Researcher: What surface does this minibinder cover on its target, a reverse transcriptase domain-containing protein from Echinostoma caproni?

The target sequence is MNEQPAKLEVDGEPIFLKRRVIPSDQREGVLQALEKMKRVGVITRVTSITWATPIAIAIKSDGRTPRICGDYRLILNPRLRKSAATTMEPEDIIKAFHGSTCFSKIDLTDTYLQIPLAPACRQSTTINTPWGLYQYNFLPFGLHTSSGIFQAAIDEVIRGLDGVLAYHDVIVFGTTKAENDDRLLKLLERFAQKNVLIRASKYMFSSPEFEFLGFTMNAKGYRPDPSRFRPLTELE

The starting binder is MSKDEALDEIDKLINKLLKSLVKIAEGSSPESIRPLLKYLNNPVYQLLIKLLKAKRSGSLSEEELDKYIKKLQKIISENYPFI

Structure prediction before any mutation:
Amino acid sequence: MNEQPAKLEVDGEPIFLKRRVIPSDQREGVLQALEKMKRVGVITRVTSITWATPIAIAIKSDGRTPRICGDYRLILNPRLRKSAATTMEPEDIIKAFHGSTCFSKIDLTDTYLQIPLAPACRQSTTINTPWGLYQYNFLPFGLHTSSGIFQAAIDEVIRGLDGVLAYHDVIVFGTTKAENDDRLLKLLERFAQKNVLIRASKYMFSSPEFEFLGFTMNAKGYRPDPSRFRPLTELE
Amino acid sequence: MSKDEALDEIDKLINKLLKSLVKIAEGSSPESIRPLLKYLNNPVYQLLIKLLKAKRSGSLSEEELDKYIKKLQKIISENYPFI
């Protein structure tokens, strides 16, 4: 995503926390995950001694693959100035679709990791591992400001586009199929210009209805997703 | 641009995308795919933009557009399933 780098507003002094001991049966898997993140440019090895946050490790549902992030609850999140960013309420977003008959939905890939961090704030993200210190080049998961920063970035990408909203996914809507298709074209041109990554296998174009926040949306309004709603008469 | 010229350009872009997907599948493990997604995005955008423009100009019908959109999604999901 070719956007202005994110700036973290950090108050207070750096703290260097010791790395955590990694169980010996997990060490190779954790090392491989770190090397993958380094290879793809998500993290860079550093020698700084100012900030250091231990890593948190979770094993994926396959029982073998580790997931790594900084445990930012310990140091960075308390020092990180909260954003006054606002988002539309789900009800207001649903009202924006009123009168629309045609919709398109685009999933975004690797949301936060599409947003580069400003170089001056990268050191505050430094993680401490048995193999060294690494800092993030992109907006990491685990910061309490990450969702607000991402929302602001995607809102700037779509700014000035009619019939486009971003809330988890990006939704295009129109009162006719022709209007939806024209708005979708303008969105795709903007995304190409800004180098936004989309999940290319899961987009939905020009549909009379779509699923949003547990609702099915269409020209007649919205209704709860039947699979998530059980009539009172079924409760015994 | 004539309908035949538009369809020929669309077919060339689809073939280019298919070659890119095969190349990525041959050279990648699931853990190393993320940096290569950038190489997929630009061809996908160019194809989708061209399809929508061809439909707007009358070079494609609504049914032809739907056919190409579904073909694109099938090519991506069959050659590069994301989990």
């Amino acid at each position: 995503m070719n956007e202005q780098p994110a700036k973290l507003e950090v108050d207070g002094e750096p703290i260097f926390l010791k790395r955590r001991v990694i169980p010996s049966d997990q060490r190779e898997g954790v090392l491989q995950a770190l090397e993958k993140m380094k290879r793809v440019g998500v993290i860079t090895r550093v020698t700084s001694i100012t900030w250091a946050t231990p890593i948190a490790i979770a094993i994926k549902s396959d029982g073998r693959t580790p997931r790594i992030c900084g445990d930012y609850r310990l140091i960075l999140n308390p020092r990180l100035r909260k954003s006054a960013a606002t988002t539309m309420e789900p009800e207001d977003i649903i009202k924006a679709f009123h009168g629309s008959t045609c919709f398109s939905k685009i999933d975004l890939t690797d949301t936060y990791l599409q947003i580069p961090l400003a170089p001056a704030c990268r050191q505050s993200t430094t993680i401490n591992t048995p193999w060294g210190l690494y800092q993030y080049n992109f907006l990491p998961f685990g910061l309490h400001t990450s969702s607000g920063i991402f929302q602001a970035a995607i809102d700037e990408v779509i700014r000035g586009l009619d019939g486009v909203l971003a809330y988890h996914d990006v939704i295009v809507f129109g009162t006719t199929k022709a209007e939806n298709d024209d708005r979708l074209l303008k969105l795709l041109e903007r995304f190409a210009q800004k180098n936004v990554l989309i999940r290319a296998s899961k987009y939905m174009f020009s549909s009379p209805e779509f699923e949003f926040l547990g609702f099915t949306m269409n020209a007649k309004g919205y209704r709860p997703d039947p699979s998530r709603f059980r009539p009172l008469t079924e409760l015994e | 641009m004539s309908k035949d010229e538009a369809l020929d350009e669309i077919d060339k872009l689809i073939n280019k995308l298919l070659k890119s997907l095969v190349k990525i599948a041959e050279g990648s493990s699931p853990e190393s795919i993320r940096p290569l997604l950038k190489y997929l995005n630009n061809p996908v955008y160019q194809l989708l933009i061209k399809l929508l423009k061809a439909k707007r100009s009358g070079s494609l019908s609504e049914e032809e557009l739907d056919k190409y959109i579904k073909k694109l999604q099938k090519i991506i999901s069959e050659n590069y399933p994301f989990i």

Modeller: It covers a largely hydrophobic patch formed by a helix and the loop and strand that follow, with charged residues at one edge. All structures and outcomes here come from computation, not experiment. Each variant is built on and compared with the best design so far, the reference.

Researcher: What do D11K and S20L do? Neither original residue, on binder helix 1, keeps contact with the target.

Modeller: Predicted binding is weaker. No reliable pose emerges, and the contacts don't explain why.

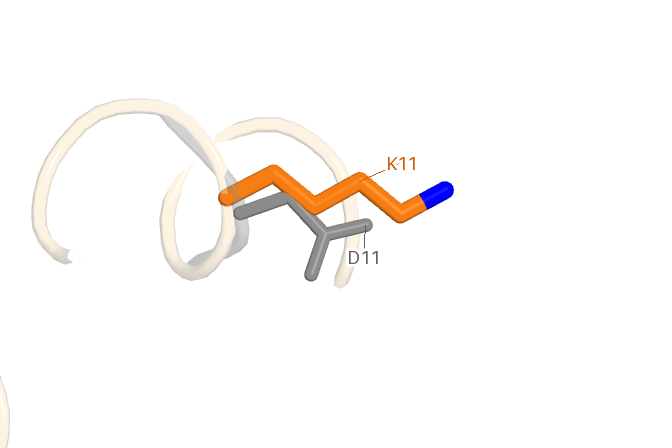
D11K is overlaid on the reference pose, old side chain gray and new orange, with target residues, elsewhere blue, too distant to appear. Each close-up shows one of several predicted models, with close polar atoms joined by dashes; only those that persist from model to model count as bonds in the text.

Researcher: And E31M, R34K and Q73Y? On helix 2, E31 has no lasting partner and R34 grazes target L113. On helix 3, Q73 lies against target Y203 and hydrogen-bonds to its backbone.

Modeller: They are expected to hurt, and the pose is uncertain. Tyrosine may be unable to reproduce glutamine's hydrogen bond, though its effect isn't isolated.

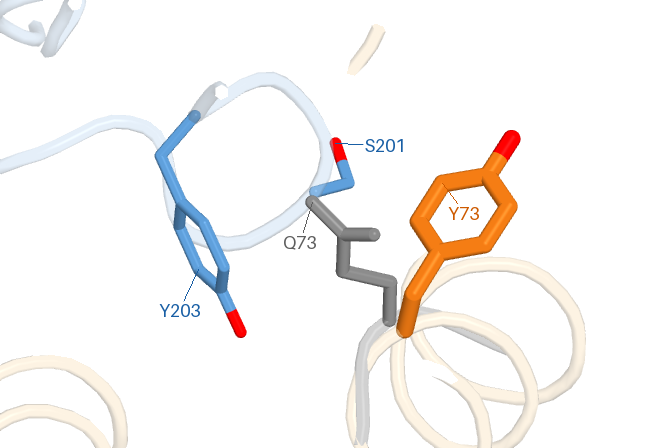
Q73Y is overlaid on the reference pose beside target S201 and Y203.

Researcher: What about L37I and I49D in helix 2? L37 makes no consistent contact, while I49 rests on target L185, L188 and E189.

Modeller: Predicted affinity is far lower, with no dependable pose. Aspartate probably suits this spot poorly, putting a negative charge against leucines and beside a glutamate.

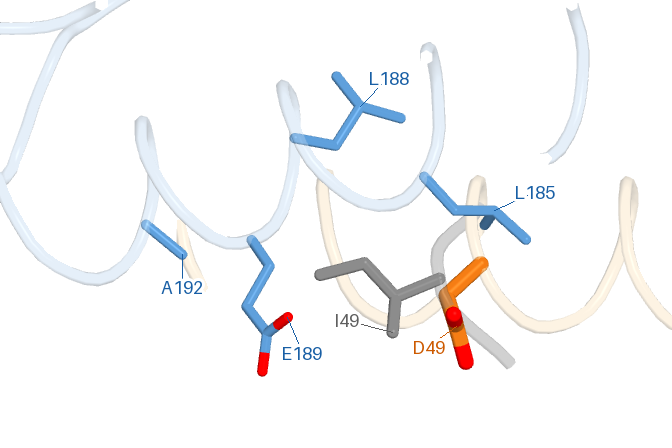
I49D is shown with target L185, L188, E189 and A192.

Researcher: And L40T with Y45I, on the same helix? L40 lacks a regular partner. Y45 meets target L188, F191, A192 and I198 and hydrogen-bonds to the V196 backbone.

Modeller: The pair is predicted to destabilize the complex greatly. Without a trustworthy pose or separate replacements, the loss can't be assigned to either.

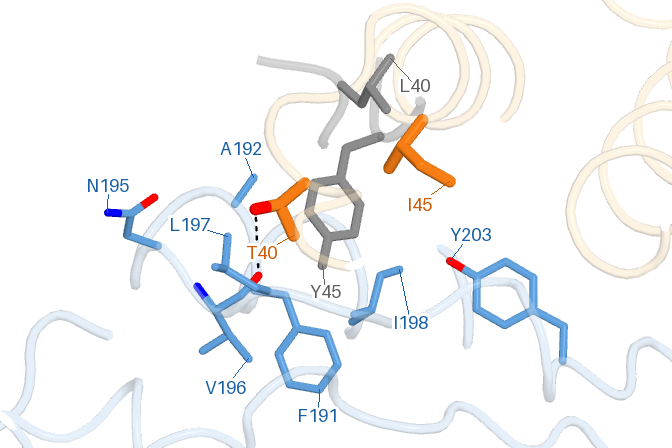
Y45I and L40T appear with target residues including F191, A192, V196 and I198.

Researcher: Suppose R34H, Y45R and I49S come together, changing the light touch on target L113 and two residues lying against target L188?

Modeller: Predicted binding is much weaker, and the binder's placement is unresolved. A charged arginine and a small polar serine are plausibly poor matches for the hydrophobic patch.

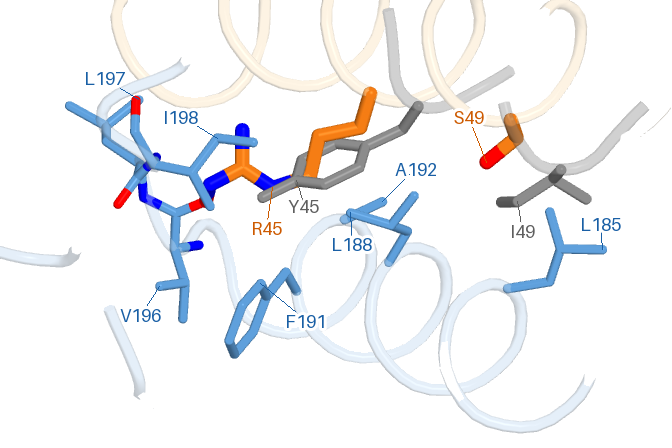
Y45R and I49S appear with target residues including L185, L188, F191 and I198.

Researcher: How do P30L, P35K and K55E fare in helix 2? Neither proline holds a contact, and K55 forms a salt bridge with target D181.

Modeller: They are expected to reduce affinity. L30 reaches target V40, and K35 stays free. E55 pairs with target K177 but sits near target D181, so repulsion may contribute.

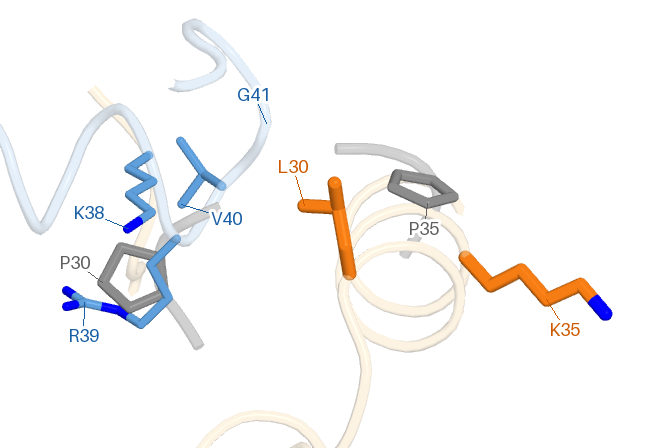
P30L and P35K appear near target K38, R39, V40 and G41, with the old binder overlaid on the new pose.

Researcher: What of R56K and E62D? R56, on helix 2, pairs with target D182. E62, on helix 3, pairs with target K177, close to the target's like-charged D181.

Modeller: Predicted affinity is essentially unchanged, so the starting design remains the reference. Both salt bridges survive, suggesting that side-chain length is negotiable here when charge is kept.

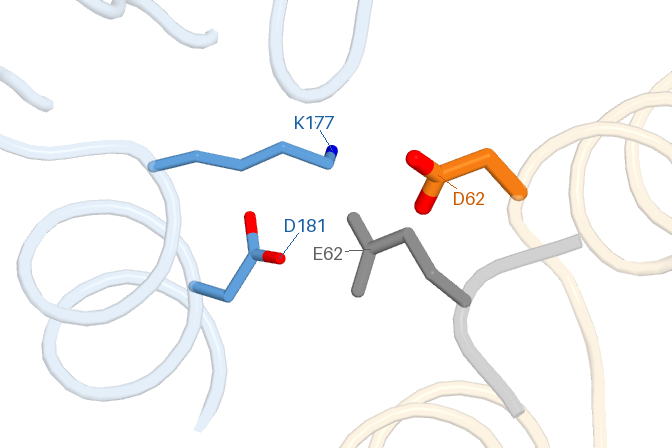
E62D is shown with target K177 and D181.

Researcher: And L48A with L52I in helix 2? L48 sits against target L188, Y203 and F205, and L52 against target L184 and L185.

Modeller: These are expected to hurt badly, and no convincing pose results. Alanine likely leaves a cavity, and isoleucine's earlier branching may fit poorly, but their effects can't be separated.

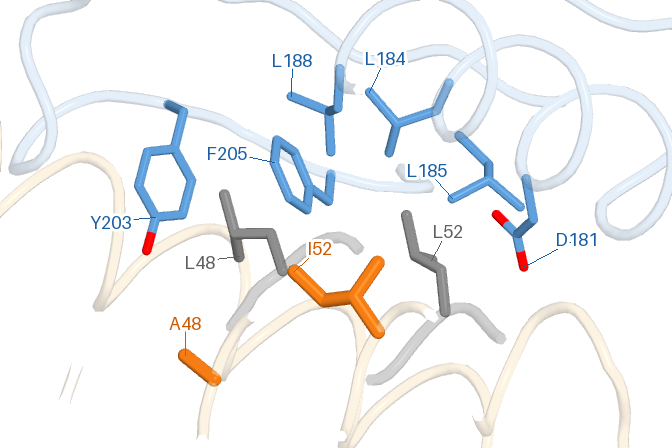
L48A and L52I are overlaid on the reference pose near target L184, L185, L188, Y203 and F205.

Researcher: What happens when Y45I, at the hydrophobic patch, comes with L72I? On helix 3, L72 only brushes target Y203.

Modeller: Predicted binding is stronger, and this variant becomes the reference. I45 contacts target L188, A192 and I198, while I72 remains marginal. Binder N41 shifts its hydrogen bond from the backbone of target V196 to that of I198, and the backbone of binder I69 gains one to target Y203. A smaller hydrophobic residue apparently suffices at 45, which implicates L40T, alone or in combination, in the earlier loss.

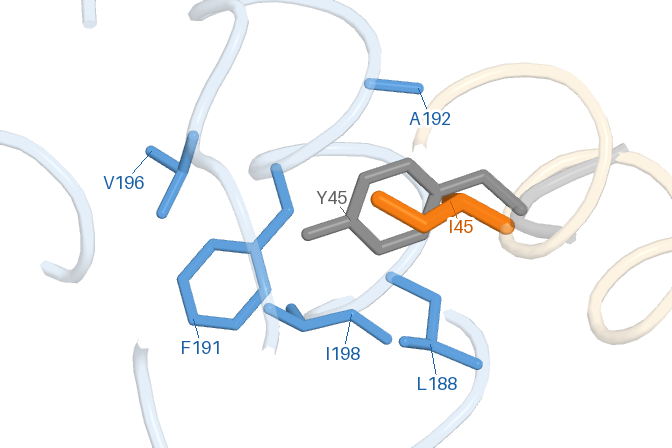
Y45I is shown with target L188, F191, A192, V196 and I198.

Researcher: What about S32R and L52G in helix 2? S32 has no stable contact, whereas L52 covers target L184 and L185.

Modeller: They are predicted to destabilize the complex severely. R32 finds no partner, G52 scarcely reaches target L185, and binder L48 loses target F205. Glycine probably both empties a hydrophobic contact and loosens the helix.

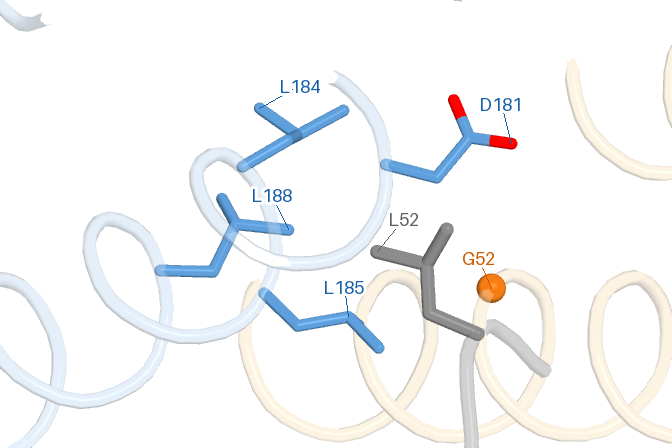
L52G is shown with target D181, L184, L185 and L188.

Researcher: And I76Q, P81S and I83E? I76, on helix 3, contacts target A200 and S201. In the binder's tail, P81 skims that serine and I83 hydrogen-bonds to it through its backbone.

Modeller: Predicted affinity is lower. Q76 keeps target A200 and hydrogen-bonds to target Y203, but S81 disengages and E83 only grazes target K36 and K60. Losing the tail's hydrogen bonds, along with binder I69's, may outweigh the new one.

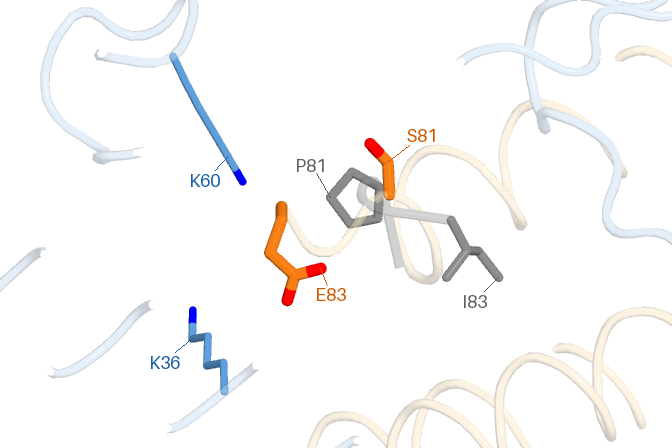
I83E and P81S appear with target K36 and K60, with the old binder overlaid on the new pose.

Researcher: How about N41D, Q73Y and S77E? N41 lies on target L197 and I198, and Q73 on target S201 and Y203, both bonding to the target backbone. S77, on helix 3, just reaches target S201.

Modeller: The set is expected to reduce affinity sharply. D41 keeps only glancing contacts, Y73 touches target Y203 without hydrogen bonds, and E77 has no partner. The amides likely matter because they can donate hydrogen bonds to backbone carbonyls, which aspartate cannot do and tyrosine may be too bulky to manage here.

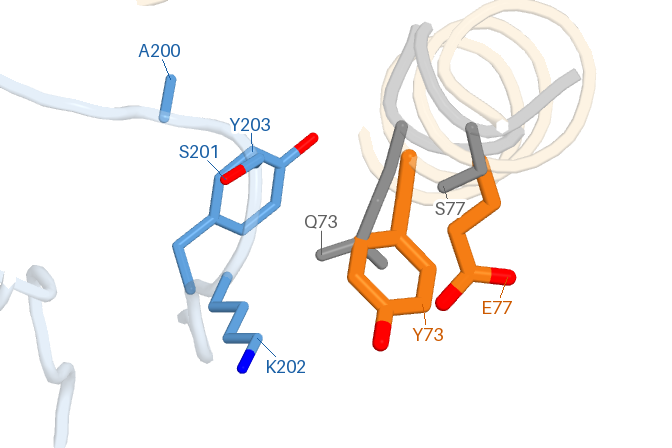
Q73Y and S77E are shown with target A200, S201, K202 and Y203.

Researcher: What do K53R and L65F do? K53, on helix 2, leans on target L185 and pairs with target E189. L65, on helix 3, brushes target D181.

Modeller: Predicted binding stays about level, so neither is kept. R53 preserves lysine's contacts, presumably through its similar chain and charge. F65 reaches target F205 without evident benefit.

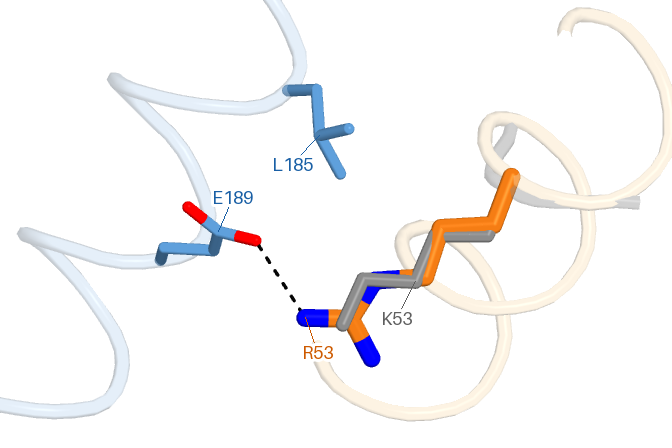
K53R is shown with target L185 and E189.

Researcher: And I69L with I76G in helix 3? I69 sits on target Y203 and F205, and I76 on target A200 and S201.

Modeller: They are expected to enhance affinity, and both enter the reference. L69 keeps the same partners, while G76 nearly loses contact. Binder L52 now reaches target F205, I72 settles against target Y203, and R34 bonds to the target L113 backbone. The helices may seat more closely, though neither replacement can take sole credit.

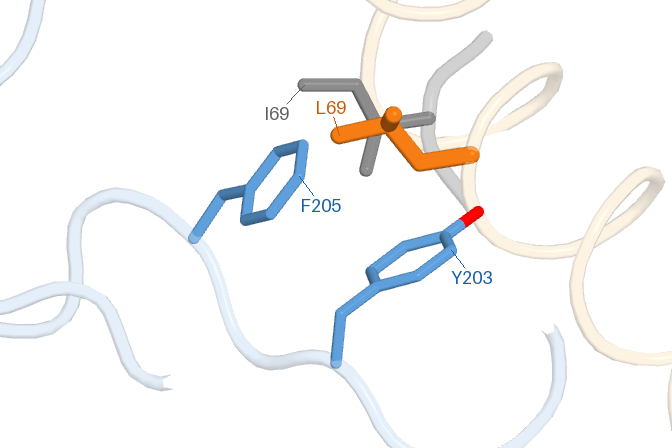
I69L is shown with target Y203 and F205.

Researcher: What about S2T, L37I and P43V? L37 now touches target V40. S2, in the opening loop, and P43, in helix 2, have no persistent contacts.

Modeller: Together they are predicted to stabilize the complex, and all are kept. I37 retains target V40, while T2 and V43 stay off the interface. Target R39 gains contact with binder P30 and hydrogen bonds to the backbones of binder I24 and G27. Removing a proline may regularize helix 2, but that isn't isolated. The result also points to I49D as the likelier problem when it accompanies L37I.

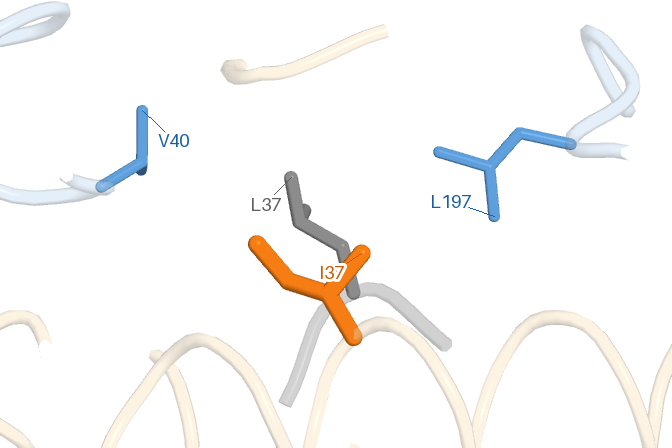
L37I is shown with target V40 and L197.

Researcher: Which design is best overall?

Modeller: That variant, carrying S2T, L37I, P43V, Y45I, I69L, L72I and I76G. Its predicted binding is far stronger than the starting design's, and its interface is modelled with confidence.

Its sequence is MTKDEALDEIDKLINKLLKSLVKIAEGSSPESIRPLIKYLNNVVIQLLIKLLKAKRSGSLSEEELDKYLKKIQKIGSENYPFI

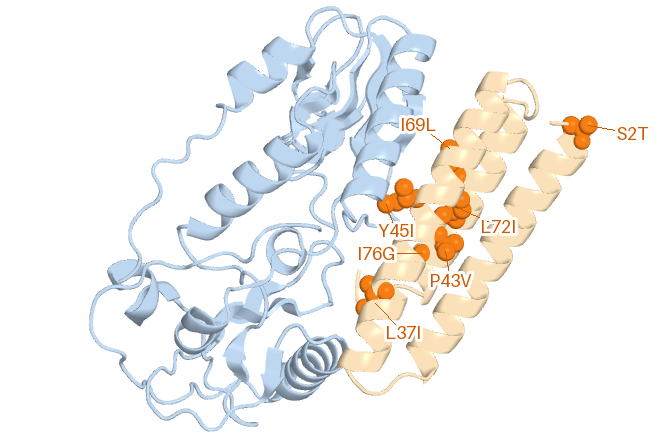
The whole complex shows the target in pale blue and the binder in pale orange, with changed side chains as orange spheres.

Researcher: So what does this target want from a binder?

Modeller: The predictions favor a hydrophobic helix face, with isoleucine at binder positions 45 and 49 and leucine at 48 and 52, over target L184, L185, L188 and their neighbors. Aliphatic residues at binder 69 and 72 cover target Y203, while 76 can be small. They also favor amides at binder 41 and 73 to bond with the target backbone and, at the rim, positive charges at 53 and 56 and a negative one at 62. Because replacements come in groups, individual roles remain inferences, but the predictions argue against shrinking 48 or 52, putting polar or charged residues at 45 or 49, giving up those amides, or adding an acid beside target D181.